Scientist: How does a small helical binder cover a surface where exposed leucines lie among acidic and basic side chains? The target is a carrier domain-containing protein from Actinomycetes.

Target sequence: MTLSEFPSAGFTLADLLRLLSESAGVPEGIDLEADDVVDTPFYRLGYDSLALLQVTGRLKREYGLMLPDTIVADAPTPRALLTVIAHARAA

Starting minibinder, our first parent sequence: SLPPAERHRAIMAFGRANLPAYLHRRAGGKDSSAAAEDVFAALDENPDLAEKVYLEYLEHMREAD

Predicted starting complex, target first:
């Protein structure tokens, strides 16, 4: 296993939204490029707990991050989730 | 009311019966079995999360009616 392959740049909103759309699609009528997406609750973006579990599972497998499954309940917005991801990368 | 362990077992049985098709439709048929296994492992280890997922699924189905 090679954990050093993760880019040195931070994990961004664009990265998170790409993972979400790859895992659970882009719901109809949702504009993921809107300015307020980072602070919009996932359920308003059309993403539920299952979509978040898919993304966090992928982050654990592919990026080697140690993420508690409870972040699905505790990180209601992209900003909150990105904060948890940043903590997991620093630990 | 159901004991917590019995309720969690029932939710897991429900999830295994219903979630694979739901996840597949939502991802446009692109997800692998590895993604589903990640989900079930998380639900199995976290009864409160499993209940949240179950209630969200029921809400989605109710709105589809």

Colleague: Burying oily groups is favorable, but stripping water from an unpaired charge is costly. All structures and outcomes here are computed, with no affinity measurements behind them.

Scientist: Binder loop residue Asp31 has no lasting target contact. Judge Asp31His: does binding drop?

Colleague: No, predicted binding holds steady. His31 only grazes target Gln54, probably too lightly to matter.

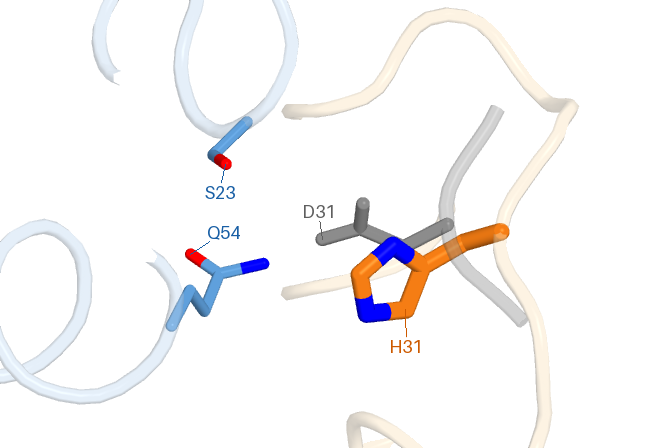
Asp31His near target Ser23 and Gln54, with the old side chain gray, the new one orange and target residues blue. Throughout, dashed lines are the polar contacts of just the one model drawn; the text follows the consensus of the predictions, so the two can differ.

Scientist: Arg26, in binder helix 1, forms a salt bridge with target Asp48 and touches Ala51. Does Arg26Val gain or lose affinity?

Colleague: Neither; modelled affinity is about unchanged. Valine brushes target Ser23 and Gln54, and binder Leu23 leaves target Leu50. The bridge seems dispensable here.

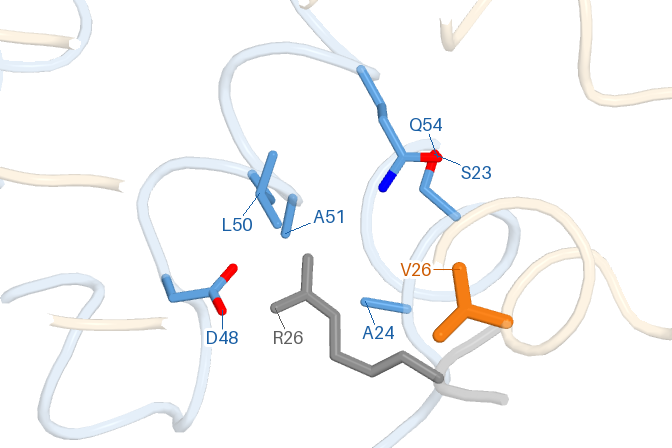
Arg26Val with target Ser23, Asp48, Ala51 and Gln54.

Scientist: Asp38, in binder helix 2, meets target Gly57 and pairs with Arg61. Does Asp31Asn + Asp38Gly, also changing the loop, bind better?

Colleague: No, predicted binding stays about the same. Gly38 loses those contacts, Asn31 grazes target Gln54, and binder Leu43 reaches target Leu53, possibly compensating.

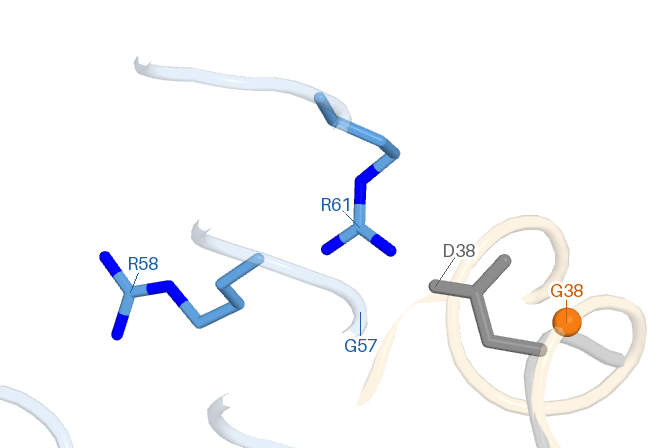
Asp38Gly with target Gly57, Arg58 and Arg61.

Scientist: Will the target be bound less tightly after Arg26Tyr replaces the partner of its Asp48?

Colleague: Yes, less tightly in the prediction. Tyrosine lies against target Ala24 and hydrogen-bonds to the Gly46 backbone. Valine also loses the bridge, so the rigid ring may be the difficulty.

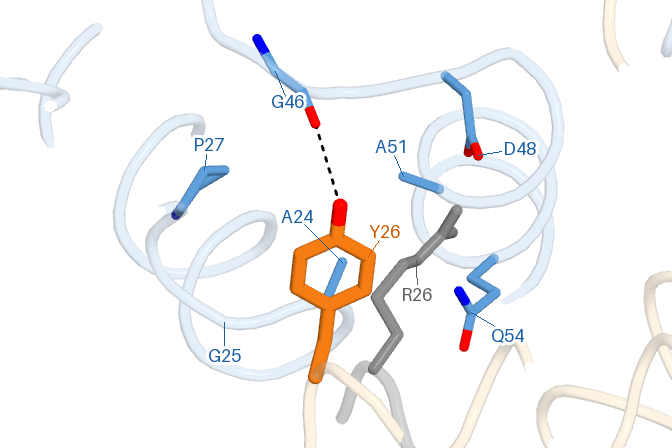
Arg26Tyr with target Ala24, Gly46 and Asp48.

Scientist: Leu23, in binder helix 1, rests on target Leu50 and Gln54. Does Leu23Met improve binding, or is it a liability?

Colleague: It greatly improves predicted binding and joins the parent sequence. Methionine keeps both partners, while binder Val39, Leu43 and Val53 gain contacts with target Gln54, Leu53 and Ser49, respectively. Its flexible, unbranched chain may let the helices settle closer.

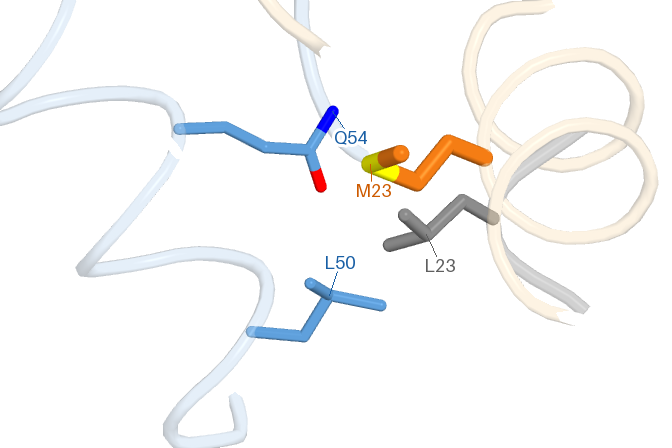
Leu23Met with target Leu50 and Gln54.

Scientist: Binder Ala35, in helix 2, skims target Arg61, and binder Lys52, in helix 3, skims target Ser49. What does Ala35Asp + Lys52Arg do?

Colleague: It strengthens predicted binding, and both mutations enter the parent sequence. Asp35 forms salt bridges with target Arg58 and Arg61 and hydrogen-bonds to Gln54; Arg52 lies against target Ser49 and Ala73. Charge pairing plausibly helps, but this variant cannot apportion credit.

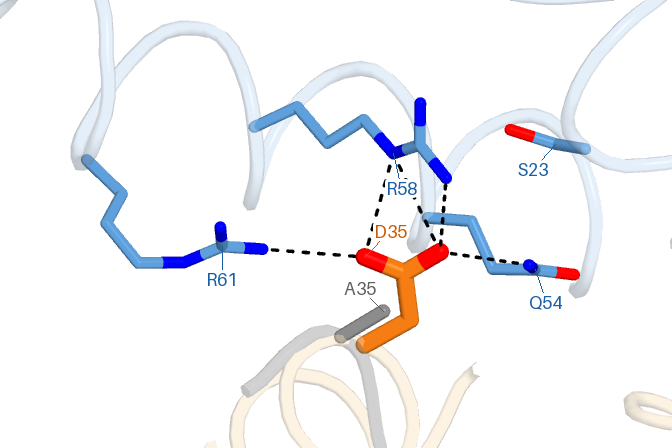
Ala35Asp with target Gln54, Arg58 and Arg61.

Scientist: Ala42, in binder helix 2, touches target Asp69. Judge Ala42Val: does binding drop?

Colleague: No, it is predicted to hold steady. Valine adds target Leu53, and binder Asn46 hydrogen-bonds to target Asp69, without evident benefit.

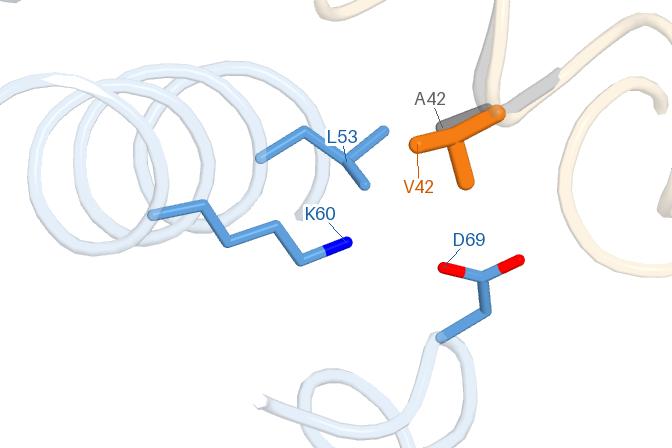
Ala42Val with target Leu53 and Asp69.

Scientist: Binder Arg52 contacts target Ser49 and Ala73. Tell me whether Arg52Phe gains or loses affinity.

Colleague: It loses predicted affinity. Phenylalanine keeps only target Ser49, which binder Val53 no longer reaches. A flexible, charged chain probably suits this spot better than a ring.

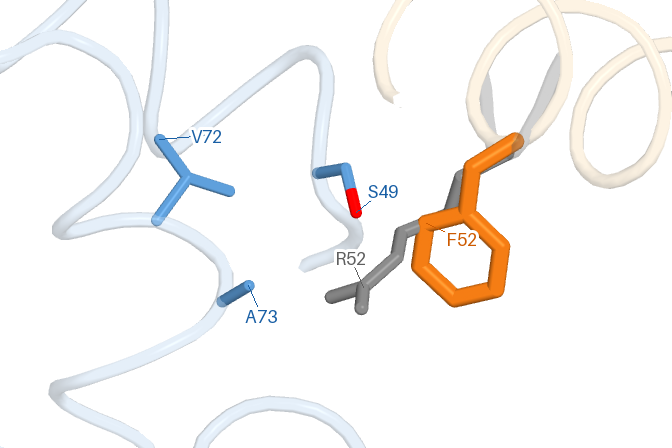
Arg52Phe with target Ser49 and Ala73.

Scientist: Leu49, in binder helix 3, nestles against target Leu53 and Val72. Does Leu49Gly bind better?

Colleague: No, it is predicted to bind worse. Both contacts vanish, and binder Ala42 leaves target Asp69. Glycine likely uncovers the hydrophobic patch and may loosen the helix.

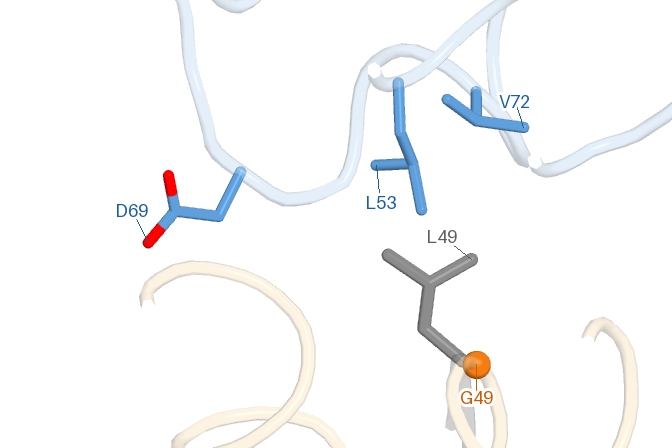
Leu49Gly with target Leu53, Asp69 and Val72.

Scientist: Ala42Val + Arg52Lys changes the residues touching target Asp69, Ser49 and Ala73. Will the target be held less tightly?

Colleague: No, about equally tightly in the model. Val42 adds target Leu53 and binder Asn46 bonds to target Asp69, while Lys52 merely brushes target Ser49. Both mutations seem mild enough to tolerate.

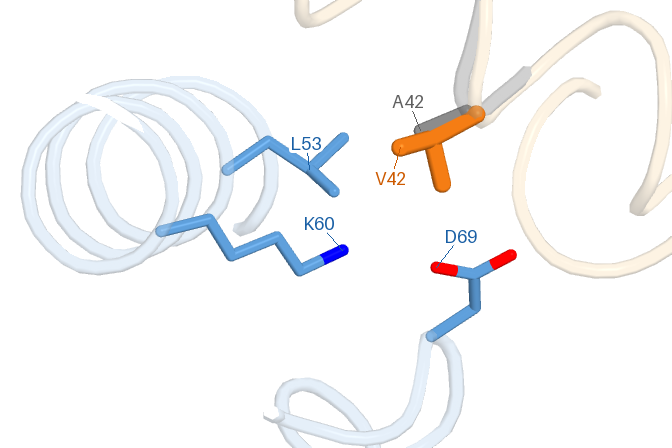
Ala42Val with target Leu53, Lys60 and Asp69.

Scientist: Binder Ala34, in helix 2, grazes target Arg61; binder His60, in helix 3, hydrogen-bonds to target Asp48. Is Ala34Lys + His60Lys an improvement or a liability?

Colleague: Neither; it is predicted to be neutral. Lys34 stays peripheral, while binder Lys60 touches target Asp48 and bonds to the Gly46 backbone, perhaps an even trade.

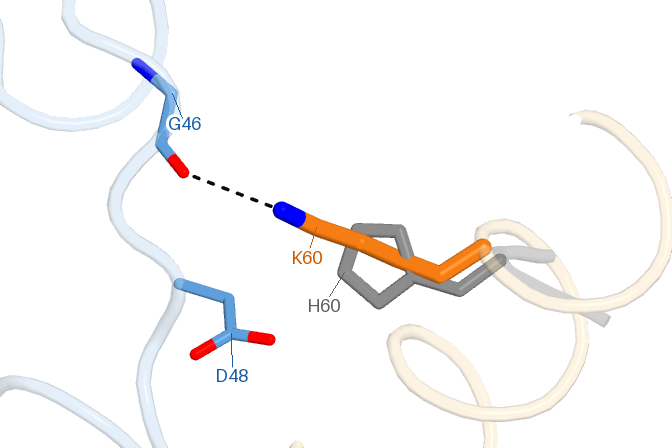
His60Lys with target Gly46 and Asp48.

Scientist: Binder Ala42 meets target Asp69, and Val53, in binder helix 3, meets target Ser49. What does Ala42Tyr + Val53Gln do?

Colleague: It sharply weakens predicted binding. Tyr42 reaches target Leu53 and Thr56, but Gln53 only skims target Ser49 and Leu50. Binder Arg52 and Glu56 lose packing against target Ser49, and binder His60 loses its hydrogen bond. Polar glutamine may unsettle helix 3, though tyrosine could contribute.

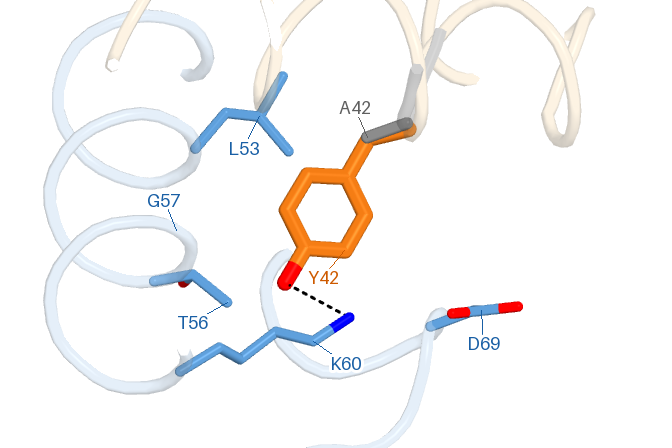
Ala42Tyr with target Leu53, Thr56 and Asp69.

Scientist: Binder Arg26 now touches target Ala24 while pairing with Asp48. Judge Arg26Ala: does binding drop?

Colleague: Yes, predicted binding drops. Alanine scarcely reaches target Ser23, Ala24 and Gly25, and binder Asp35 loses its bonds to target Gln54 and Arg58. Alanine may be too small, since valine is tolerated, albeit in an earlier parent sequence.

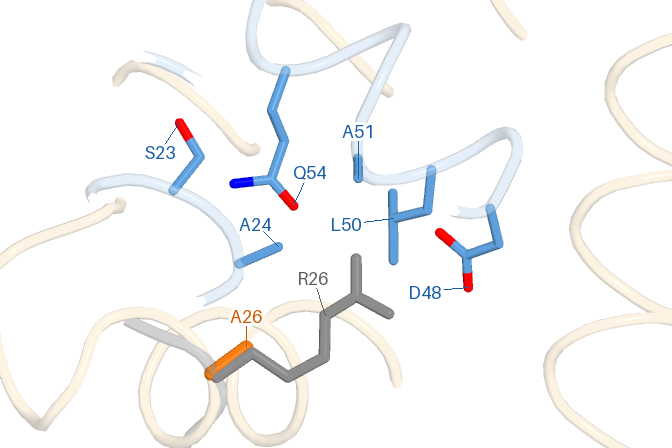
Arg26Ala with target Ser23, Ala24 and Asp48.

Scientist: Ala42Val + Leu49Ile alters the residues covering target Asp69, Leu53 and Val72. Does it gain or lose affinity?

Colleague: Neither; computed affinity is similar. Ile49 shifts to target Asp69, which binder Asn46 also bonds. Val42 picks up target Leu53 as binder Ile49 and Leu43 leave it, possibly compensating.

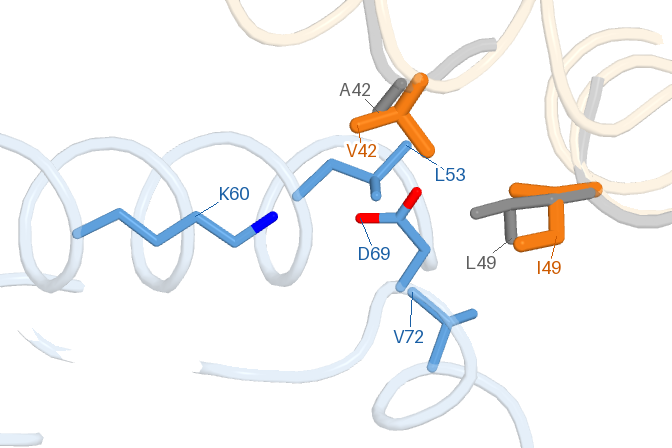
Ala42Val + Leu49Ile with target Leu53, Asp69 and Val72.

Scientist: Does Arg52Lys alone, replacing the arginine against target Ser49 and Ala73, bind better?

Colleague: No, predicted binding stays about the same, though lysine only grazes both. Since this reversal costs little, Ala35Asp probably accounts for the earlier joint gain.

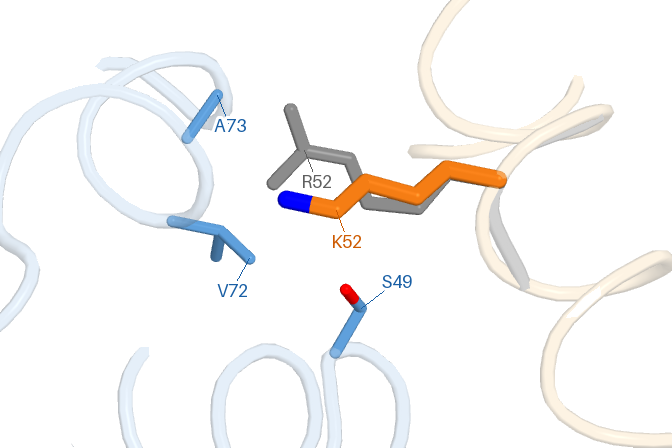
Arg52Lys with target Ser49 and Ala73.

Scientist: Binder Asp38 contacts target Gly57 and Arg61. Glu56, in binder helix 3, hydrogen-bonds to target Ser49's side chain and backbone, near the like-charged Asp48. Is binding looser after Asp38Glu + Glu56Asp?

Colleague: Yes, far looser in the prediction. Glu38 keeps the salt bridge to target Arg61; Asp56 keeps the hydrogen bonds but presses against target Asp48. Binder Asp35 and Val39 lose target Arg58 and Gln54, respectively, despite new contacts elsewhere. Crowded acids or a displaced helix 2 could be responsible; neither mutation is isolated.

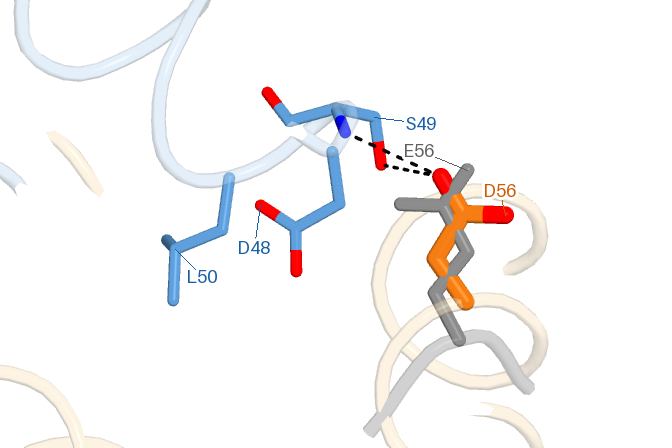
Glu56Asp with target Asp48 and Ser49.

Scientist: Binder Val53 sits against target Ser49. Does Val53Ile improve binding, or is it a liability?

Colleague: Neither; it is neutral in the model. Isoleucine adds target Leu50 and Leu53, and binder Ala42 also reaches the latter. There seems to be room for a larger hydrophobe, but no reward.

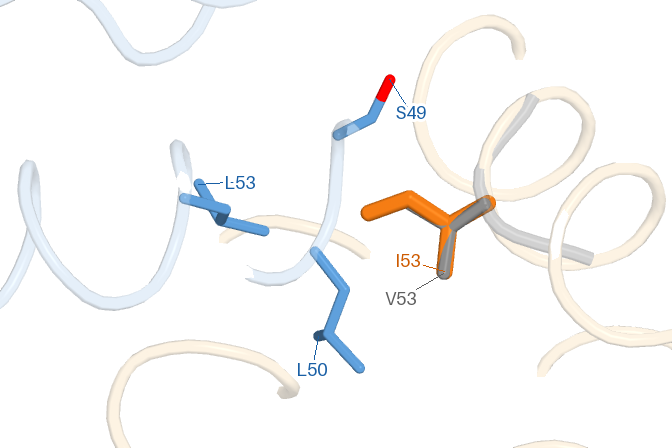
Val53Ile with target Ser49, Leu50 and Leu53.

Scientist: Asp38Tyr + Ala42Tyr replaces the residues facing target Gly57, Arg61 and Asp69. What does it do to binding?

Colleague: Nothing notable; predicted binding holds. Both rings touch target Leu53, with Tyr38 hydrogen-bonding to target Lys60 and Tyr42 to target Asp69's backbone, perhaps offsetting the lost salt bridge. Tolerance of Tyr42 here points toward Val53Gln in the earlier sharp loss.

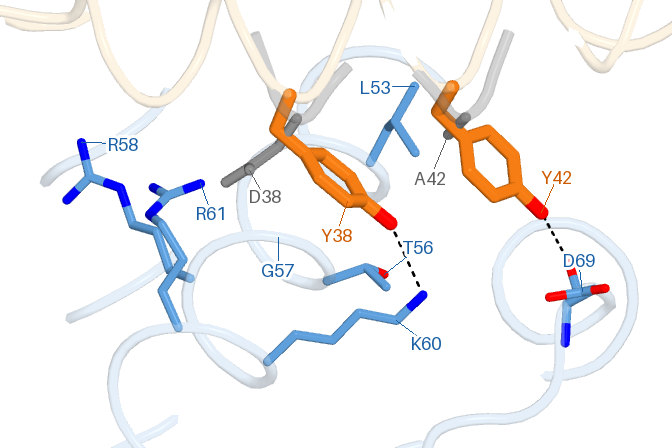
Asp38Tyr + Ala42Tyr with target Leu53, Gly57, Lys60 and Asp69.

Scientist: Which design comes out best overall?

Colleague: Leu23Met + Ala35Asp + Lys52Arg, with a confidently modelled interface and far better predicted binding than the start: SLPPAERHRAIMAFGRANLPAYMHRRAGGKDSSADAEDVFAALDENPDLAERVYLEYLEHMREAD

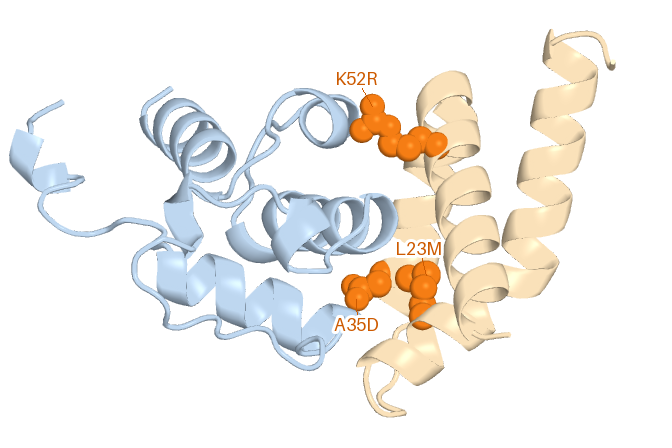
The final complex, with the target pale blue, the binder pale orange and side chains differing from the start as orange spheres.

Scientist: So what does this target want from a binder?

Colleague: The predictions favor a hydrophobic center with matched polar edges. Binder Tyr22, Met23, Val39, Leu43 and Leu49 cover target Leu50, Leu53 and Val72, with methionine much preferred to leucine at binder position 23. Binder Asp35 supplies an acid for target Arg58 and Arg61, binder Arg26 and His60 engage target Asp48, and binder Glu56 hydrogen-bonds to target Ser49.

On the binder, they also favor arginine or lysine at 52 and valine or isoleucine at 53, while 31, 38 and 42 tolerate variety. They disfavor glycine at 49, phenylalanine at 52, tyrosine or alanine at 26, and especially Ala42Tyr + Val53Gln and Asp38Glu + Glu56Asp. Extra contacts alone do not assure stronger predicted binding.